# Shaping an antibody against helicase IV

The starting design is an antibody Fv that rests loops from both its heavy and light chains against helicase IV from Campylobacterales. The target sequence may represent just one domain of that protein.

Target: MGRELLCNENFINEIVKASEKSSKKEQKEDFREKFKAEYRTNDGHYVRSRAELVIANWLFTEGIAYAYEKKVPIKEDVYCDFYIPKGKIYIEFWGYVDDEAYIKRKEQKIELYKKYGLNLIEIDNDKIGNLDDYLPKELLKFGVSLNL

Starting design: VH: DVQLQESGPSLVKPSQTLSLTCSVTGDSSTSDFLSWIRKFPGNRLEYMGYVAYGGSAIYNPSLKSRISITRDTSKNQYYLDLNSVTTEDTATYYCANDQTPYWGQGTLVTVSA VL: DIVLTQSPATLSVTPGNSVSLSCRASQSVSYNLHWYQQKSHESPRLLIKAADELESGIPSRFSGSGSGTDFTLSINSVETEDFGMYFCQQGAGYLVTFGGGTKLEIK

Structure prediction before any mutation:
């Protein structure tokens, strides 16, 4: 029985999250195991940290569609924090500052984005408090303009 | 259940550093995020900042040059350091988990010569 | 910063009457607005999460409504244990902020 699915951002995000849970857990395993997605975003789904909440809410307020915790379409089994279809942009938040294994994993991920020529926006603690100044410039680099 | 308890000096002199500890006990040895909030005389609440699981912190910009929030996960303790205090830093200081019902009892810190 | 303006600053009420407390945000916070009660010599207590979700263990005489910039906390049939300070708090932006509070006192 085939029915056309009525798509909206929340429904798409739920499908994407279910699909991602069935795949390999390499990059998010420790974070997902320790932290539940208990932060409710303005667009009605849940993320795992306040930093992710701030990013998701910024994207929603600016009218930018995104997927949360999407598998990156490369040979390696890695996940991004956010994906913006309108520019094929991947967003990574680097929250860990004193974990050697995390830093190595971060460096490996950055090399993968570079290797496959993917559009990457990096957000760390210096940027998270000032997304209004930072993200518009980064999005424009990849051809995404905001309608203010 | 999770319990939070603030500890530290109740009296600090102007220009010194205010240092407080939040001890977390109960079922969870790992908090998602721990926040420091203070209440001034006159009942105004100020969110001071938080430290995330990975050790990174987010601070209120009004305190950015003076504040440090850190953690020791092996002791399940969180620390607030506020430098160069003045009498305007007199307040009751709370630690709390972000957006949860778990707040500490609060500790009054008076800044006075 | 997102400024939360609470009104009135003080509300005098006879027990048994109902009241509404207002919180207005300087920009939209969608549903990310929370209500706390703080009685004398106590820590703040979460009452309402996400604008209208009653926290477990909170009496049903408390309710919240609103979204975006205008929010209301309602207390039906105020009881003597309800007197104290009430704060709204937003968590949508980078910096969490609190309203200035409403003092609920006996008339």
């Amino acid at each position: 029985m085939g029915r056309e699915l009525l798509c909206n951002e929340n429904f798409i995000n739920e499908i994407v999250k279910a699909s991602e849970k069935s795949s390999k857990k390499e990059q998010k395993e420790d974070f997902r195991e320790k932290f539940k997605a208990e932060y409710r975003t303005n667009d009605g789904h849940y993320v795992r940290s306040r930093a992710e909440l701030v990013i998701a809410n910024w994207l929603f307020t600016e009218g930018i569609a995104y997927a949360y915790e999407k598998k990156v379409p490369i040979k390696e089994d890695v996940y991004c924090d956010f994906y913006i279809p309108k520019g094929k942009i991947y967003i990574e938040f680097w929250g860990y500052v004193d974990d050697e294994a995390y830093i190595k994993r971060k460096e490996q991920k950055i090399e993968l984005y570079k290797k496959y020529g993917l559009n990457l926006i990096e957000i760390d603690n210096d940027k998270i408090g000032n997304l209004d100044d930072y993200l518009p410039k980064e999005l424009l680099k990849f051809g995404v303009s905001l309608n203010l | 259940d999770v319990q939070l308890q603030e500890s530290g000096p109740s009296l600090v002199k102007p220009s010194q550093t205010l240092s407080l500890t939040c001890s977390v006990t109960g079922d969870s040895s790992t908090s998602d995020f721990l926040s420091w909030i203070r209440k001034f005389p006159g009942n105004r609440l100020e969110y001071m900042g938080y430290v995330a699981y990975g050790g990174s912190a987010i601070y209120n910009p009004s305190l950015k040059s003076r504040i440090s929030i850190t953690r020791d996960t092996s002791k399940n303790q969180y620390y607030l350091d506020l430098n160069s205090v003045t009498t305007e830093d007199t307040a009751t200081y709370y630690c709390a988990n972000d957006q949860t019902p778990y707040w500490g009892q609060g500790t009054l810190v008076t800044v006075s010569a | 910063d997102i400024v939360l303006t609470q009104s009135p600053a003080t509300l005098s009420v006879t027990p048994g009457n109902s009241v509404s407390l207002s919180c207005r945000a300087s920009q939209s916070v969608s549903y990310n607005l929370h209500w706390y009660q703080q009685k004398s010599h106590e820590s703040p207590r979460l009452l309402i999460k996400a604008a209208d979700e009653l926290e477990s263990g909170i009496p049903s005489r408390f309710s919240g409504s609103g979204s975006g910039t205008d929010f209301t906390l309602s207390i039906n049939s105020v009881e003597t244990e309800d007197f104290g300070m009430y704060f709204c708090q937003q968590g949508a932006g980078y910096l969490v902020t609190f309203g200035g509070g409403t003092k609920l006192e006996i008339k």

Residues are numbered sequentially along each chain shown, without an antibody numbering scheme. Every structure and binding change here comes from a computational model, and none is measured.

On the heavy chain, Asp32 lies against target Phe35, Tyr53 against Lys34, Phe35 and Tyr96, and Tyr50 against Arg50, while Asp98 hydrogen-bonds to target Tyr39. On the light chain, Ser30 and Asn32 bond to target Asn42, and the backbones of Gly91 and Ala92 bond to target Arg50 and Asn57, respectively. Each candidate builds on the running best, initially this design.

## 1. Heavy p.Tyr50Phe and light p.Ser30Asn

Q: Do heavy p.Tyr50Phe and light p.Ser30Asn make this a better or a worse binder?

A: A worse binder, by prediction, so the starting design stays. Heavy Tyr50 in CDR-H2 leans on target Arg50, and light Ser30 in CDR-L1 bonds to the backbone of target Asn42. Both lose a hydroxyl, but the candidate cannot be placed reliably, and this pairing cannot separate their effects.

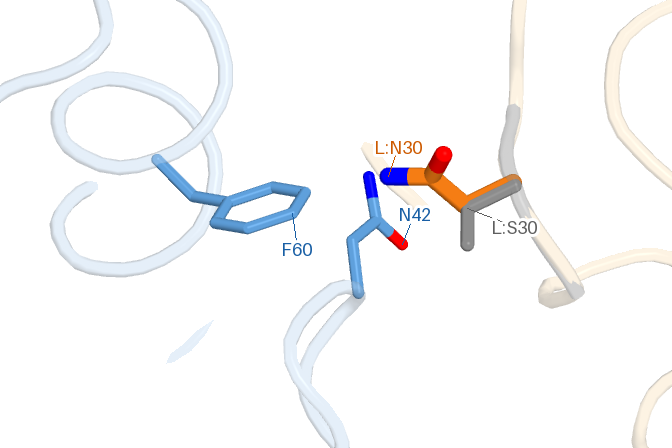
Light p.Ser30Asn is laid onto the earlier pose, with the old side chain gray, the new one orange, and target Asn42 and Phe60 blue. Dashes in these pictures mark polar contacts in a single prediction; some don't hold up in repeat predictions, and the text doesn't count them.

## 2. Heavy p.Gly54Asn and light p.Val96Tyr

Q: Do heavy p.Gly54Asn and light p.Val96Tyr strengthen the hold on the target?

A: No, predicted binding gets weaker, and neither is kept. Heavy Gly54 in CDR-H2 skims the target loop from Gly95 to Asp98, while light Val96 in CDR-L3 grazes target Arg50. Larger side chains may crowd these spots, though there is no dependable pose to confirm it.

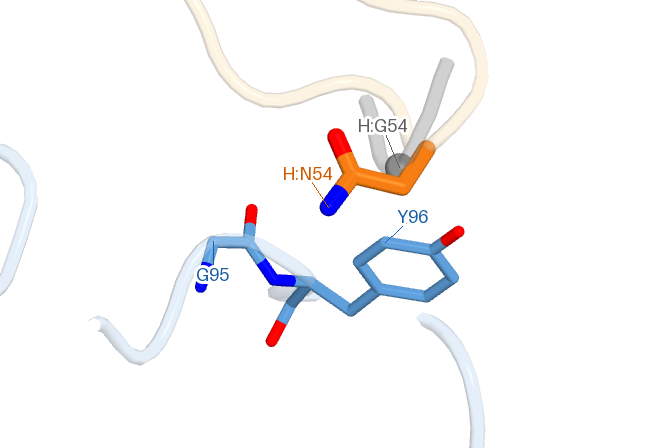
Heavy p.Gly54Asn is overlaid on the earlier pose beside target Gly95 and Tyr96.

## 3. Light p.Gly93Phe

Q: Judge the light p.Gly93Phe candidate: does binding drop?

A: No, it climbs in the model, and this becomes the running best. Light Gly93 in CDR-L3 only brushes target Arg50 and Val54. Phenylalanine rests against target Asn57, and its backbone hydrogen-bonds to Arg50. The ring plausibly supplies packing surface that glycine lacks, and it may also steady the loop.

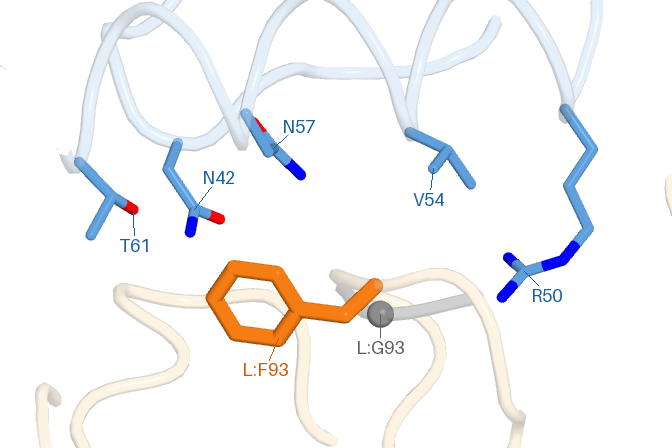
Light p.Gly93Phe appears with target Asn42, Arg50, Val54, Asn57 and Thr61.

## 4. Light p.Phe93Lys

Q: How does light p.Phe93Lys look for binding?

A: Very poor; predicted binding deteriorates sharply, so light Phe93 stays. The ring lying against target Asn57 gives way to a flexible, positively charged chain. No trustworthy pose emerges, so lost packing and repulsion from target Arg50 are only possible explanations.

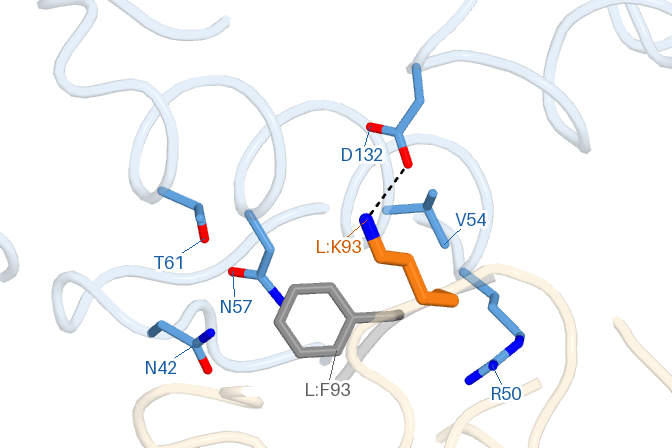
Light p.Phe93Lys is shown among target Asn42, Arg50, Val54, Asn57, Thr61 and Asp132.

## 5. Heavy p.Phe33Leu and light p.Tyr31Leu

Q: Would you expect a better or a worse binder from heavy p.Phe33Leu with light p.Tyr31Leu?

A: A better binder is predicted, and both substitutions join the running best. In CDR-H1, heavy Phe33 contacts target Tyr39 and Arg50, whereas leucine keeps only Arg50. In CDR-L1, light Tyr31 hardly reaches target Arg40, whereas leucine settles against it.

Elsewhere, light Tyr94 gains contact with target Val54, heavy Ser56 loses a bond to the target Gly95 backbone, and heavy Gln99 leaves target Tyr39. Leucine may suit the hydrocarbon stems of these arginines, but neither substitution can take the credit alone.

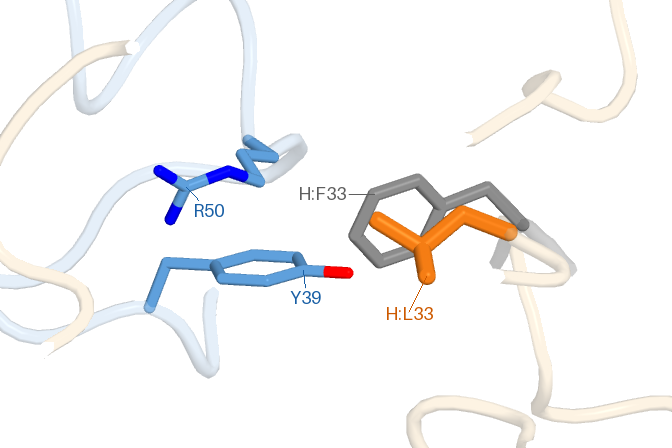
Heavy p.Phe33Leu is drawn beside target Tyr39 and Arg50.

## 6. Heavy p.Gly54Leu and p.Ser56Leu

Q: Do heavy p.Gly54Leu and p.Ser56Leu tighten the binder's grip?

A: No, modelled binding gets far weaker, and both are dropped. In the running best, these CDR-H2 residues pair backbone to backbone with the target, Gly54 with Val97 and Ser56 with Gly95. In the candidate the pose shifts and those bonds disappear. Heavy Leu54 merely grazes target Tyr96, and Leu56 lies against target Phe93 and Asn125.

Heavy Tyr50, Tyr53 and Ala57 also lose their respective contacts with target Ala51, Tyr96 and Asn125. Such a close backbone approach probably leaves little room for added bulk.

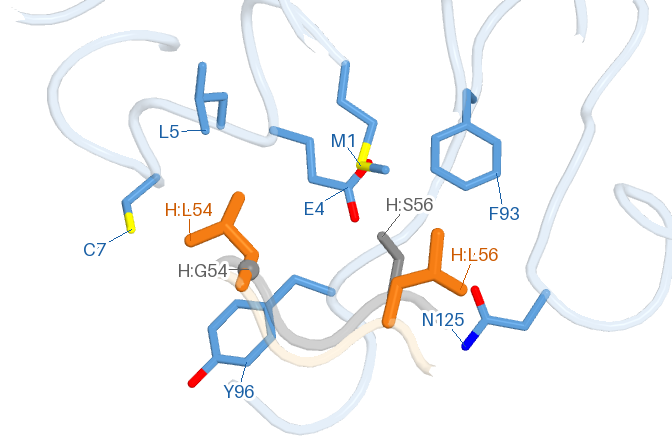
Heavy p.Ser56Leu and p.Gly54Leu appear with target residues including Phe93, Tyr96 and Asn125.

## 7. Light p.Leu31Pro and p.Gly91Asn

Q: Consider light p.Leu31Pro with light p.Gly91Asn: does binding drop?

A: Yes, it is predicted to drop steeply, and the running best stands. Light Leu31 covers target Arg40, and the backbone of light Gly91 in CDR-L3 bonds to target Arg50. Proline restricts the backbone, and asparagine needs more room than glycine. Either could distort its loop, but the model finds no convincing placement to inspect.

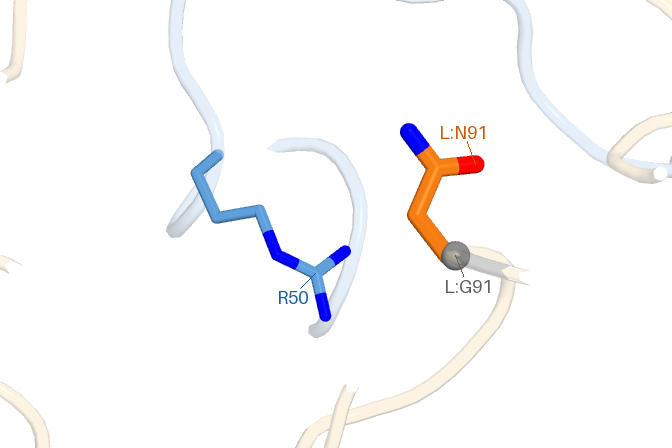
Light p.Gly91Asn is shown next to target Arg50.

## 8. Light p.Phe93Asp

Q: How does binding fare with light p.Phe93Asp?

A: Very poorly; computed binding falls a long way, and phenylalanine is retained. Light Phe93 engages target Asn57 and Arg50, while the aspartate candidate has no reliable pose. A negative charge near arginine might seem attractive, yet both charges fare badly here. Loss of the large nonpolar ring is the likelier common cause.

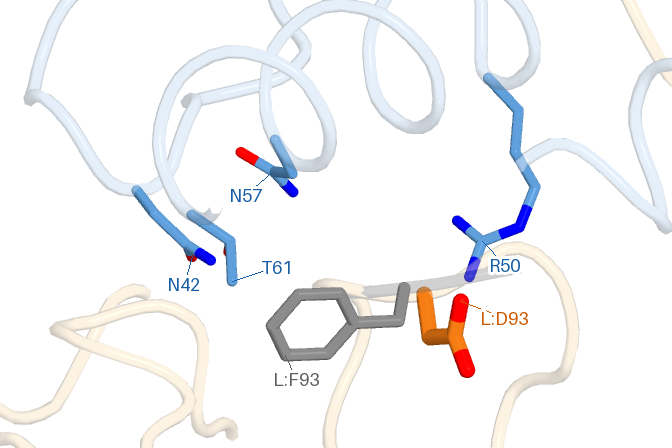
Light p.Phe93Asp is drawn with target Asn42, Arg50, Asn57 and Thr61.

## 9. Heavy p.Asp98Tyr

Q: Could you assess whether heavy p.Asp98Tyr gives a better or a worse binder?

A: A far worse binder, according to the prediction, so aspartate stays. Heavy Asp98 in CDR-H3 touches target Tyr39 and hydrogen-bonds to it. A bulky ring may not fit where the short carboxylate sits, although the candidate's own contacts are too uncertain to describe.

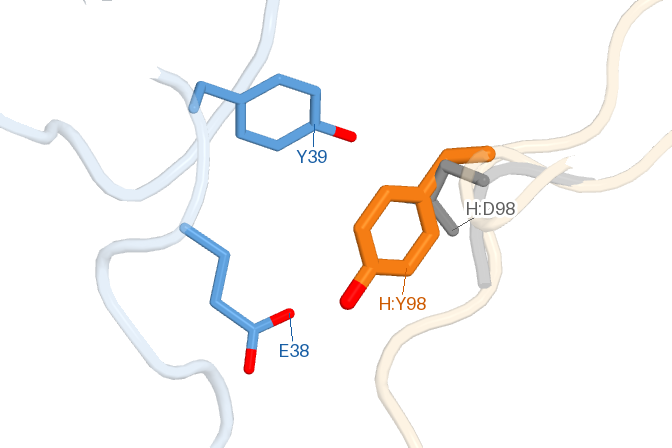
Heavy p.Asp98Tyr is superimposed on the earlier pose near target Glu38 and Tyr39.

## 10. Heavy p.Pro101Gly and light p.Phe93Asp

Q: Does pairing heavy p.Pro101Gly with light p.Phe93Asp strengthen binding?

A: No, predicted binding gets much weaker, and the pair is discarded. Heavy Pro101 in CDR-H3 has no lasting target contact, whereas light Phe93 meets target Asn57 and Arg50. No clear pose results. The aspartate already causes a large loss by itself, so we learn only that glycine does not rescue it.

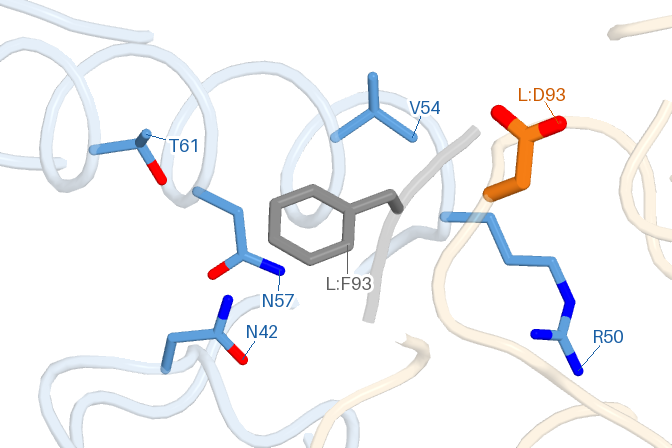
Light p.Phe93Asp appears among target Asn42, Arg50, Val54, Asn57 and Thr61.

## 11. Light p.Ser30Asn

Q: Judge light p.Ser30Asn on its own: does binding drop?

A: Yes, it drops in the model, so serine remains. Asparagine still touches target Asn42 but lacks serine's hydrogen bond to that residue's backbone. Neighbouring light Leu31 loses target Arg40, while heavy Asp32 picks up target Ser49. The smaller serine may let CDR-L1 sit more snugly.

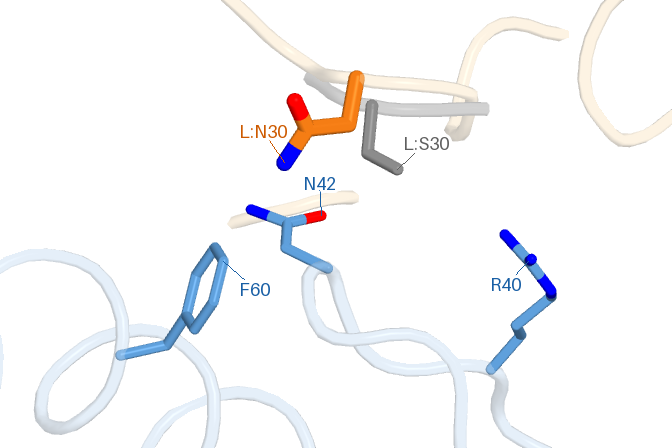
Light p.Ser30Asn is shown with target Arg40, Asn42 and Phe60.

## 12. Heavy p.Tyr50Leu and p.Asp98Ala

Q: How do heavy p.Tyr50Leu and p.Asp98Ala look for binding?

A: Very poor; expected binding deteriorates greatly, and neither is carried forward. Heavy Tyr50 lies against target Arg50 and bonds to the Ala51 backbone, while heavy Asp98 bonds to target Tyr39. Neither new side chain can hydrogen-bond, which may matter, but the pose is unresolved and the loss cannot be divided between them.

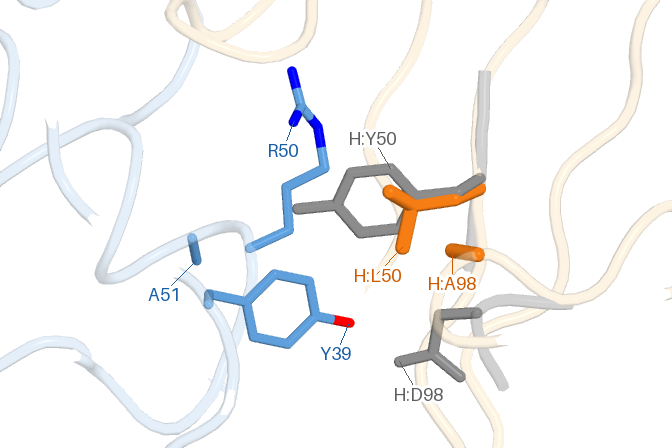
Heavy p.Asp98Ala and p.Tyr50Leu are laid onto the earlier pose with target Tyr39, Arg50 and Ala51.

## 13. Light p.Tyr94Asn

Q: Does light p.Tyr94Asn turn this into a better or a worse binder?

A: A far worse binder in the model, so tyrosine is kept. Light Tyr94 in CDR-L3 rests on target Val54 and bonds through its backbone to Arg50. Asparagine keeps Val54 and bonds to the target Ile128 backbone, but the Arg50 bond goes.

Heavy Asp32 gains contact with target Ser49, while heavy Tyr50, Ser56 and Ala57 lose their bonds to target Ala51, Gly95 and Asn125. The ring may help position CDR-L3 against Arg50.

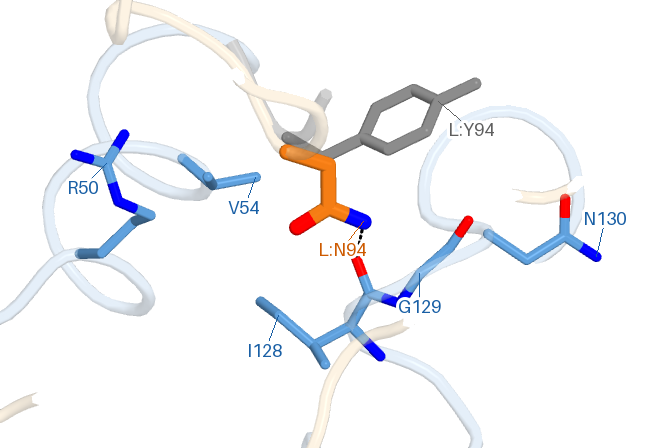
Light p.Tyr94Asn is drawn with target Arg50, Val54, Ile128, Gly129 and Asn130.

## 14. Heavy p.Tyr53Leu

Q: Does heavy p.Tyr53Leu strengthen how the binder holds the target?

A: No, predicted binding stays roughly where it is, and the running best keeps tyrosine. Heavy Tyr53 in CDR-H2 spans target Lys34, Phe35 and Tyr96. Leucine retains only Phe35, suggesting that this hydrophobic contact may suffice. The heavy-chain bonds lost in candidate 13 vanish here too, so they alone are unlikely to explain that candidate's decline.

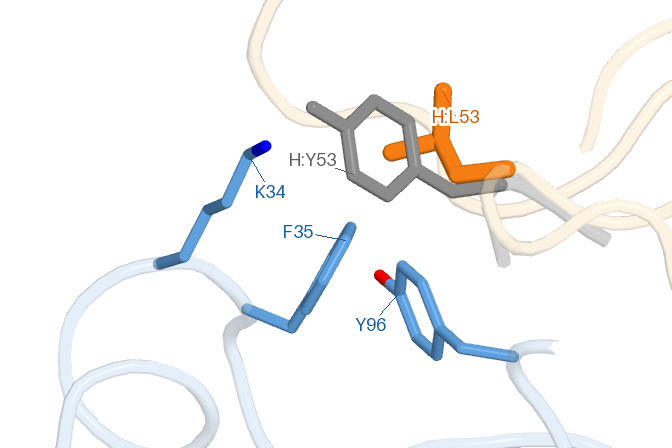
Heavy p.Tyr53Leu appears beside target Lys34, Phe35 and Tyr96.

## 15. Heavy p.Tyr50Phe

Q: Take heavy p.Tyr50Phe alone: does binding drop?

A: Yes, computed binding drops, and tyrosine stays. Phenylalanine still meets target Arg50 but has no hydroxyl for the Ala51 backbone. Heavy Leu33 also loses target Arg50, and heavy Ala57 loses its bond to target Asn125. Since candidate 14 tolerates losing the Ala51 bond, the hydroxyl's value may extend to organizing the packing around Arg50.

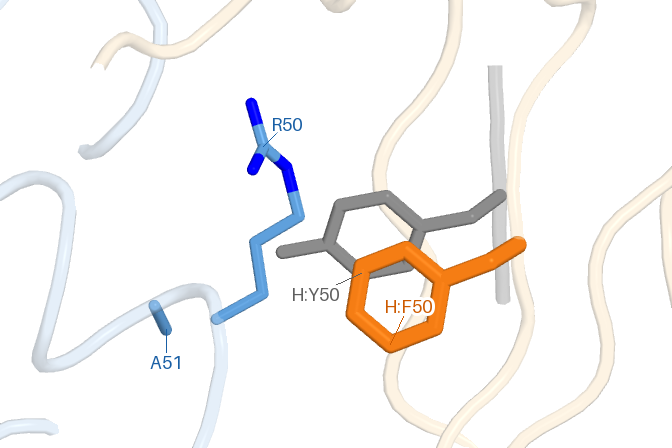
Heavy p.Tyr50Phe is shown with target Arg50 and Ala51.

## 16. Heavy p.Thr30Ser and p.Ser31Ile

Q: How do heavy p.Thr30Ser and p.Ser31Ile look for binding?

A: Promising: predicted binding improves, and both enter the running best. The original CDR-H1 residues only skim target Phe35. Isoleucine does likewise, and heavy Ser30 makes no consistent contact, so their own contacts do not explain the gain.

Nearby, heavy Asp32 now touches and hydrogen-bonds to target Tyr39, heavy Asp98 loses its bond to that tyrosine, and heavy Gln99 gains one to target Glu38. The benefit may be indirect, and it cannot be assigned to either substitution.

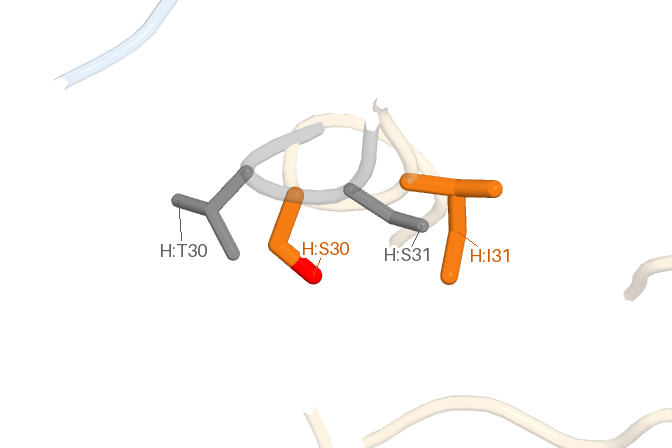
Heavy p.Thr30Ser and p.Ser31Ile are shown with no target residue close enough to draw.

## What this target wants

The overall best is candidate 16, carrying heavy p.Thr30Ser, p.Ser31Ile and p.Phe33Leu with light p.Tyr31Leu and p.Gly93Phe. It is predicted to bind far better than the starting design, with moderate confidence in the modelled interface.

Final design: VH: DVQLQESGPSLVKPSQTLSLTCSVTGDSSSIDLLSWIRKFPGNRLEYMGYVAYGGSAIYNPSLKSRISITRDTSKNQYYLDLNSVTTEDTATYYCANDQTPYWGQGTLVTVSA VL: DIVLTQSPATLSVTPGNSVSLSCRASQSVSLNLHWYQQKSHESPRLLIKAADELESGIPSRFSGSGSGTDFTLSINSVETEDFGMYFCQQGAFYLVTFGGGTKLEIK

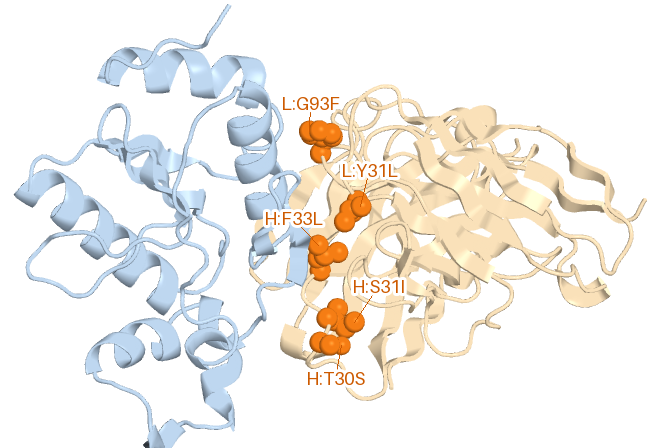
The whole final complex shows the target in pale blue, the binder in pale orange, and side chains that differ from the start as orange spheres.

The predictions favor surrounding target Arg50 with heavy Leu33, heavy Tyr50 and the backbone of light Gly91, Phe93 and Tyr94. They prefer aromatic side chains at light 93, against target Asn57, and at light 94, which ends up against target Ile128 and Gly129. Heavy 50 does best as tyrosine, hydroxyl included.

Around that centre, they favor a small serine at light 30 beside target Asn42, and polar partners for target Glu38 and Tyr39. The leucines at heavy 33 and light 31 are supported only as a pair, as are heavy Ser30 and Ile31. Heavy 53 accepts either tyrosine or leucine against target Phe35.

The predictions disfavor charge at light 93, asparagine at light 30 or 94, and tyrosine at heavy 98. On the less direct evidence of paired substitutions, they also favor keeping heavy 54, heavy 56, light 91 and light 96 small, and keeping proline out of light 31.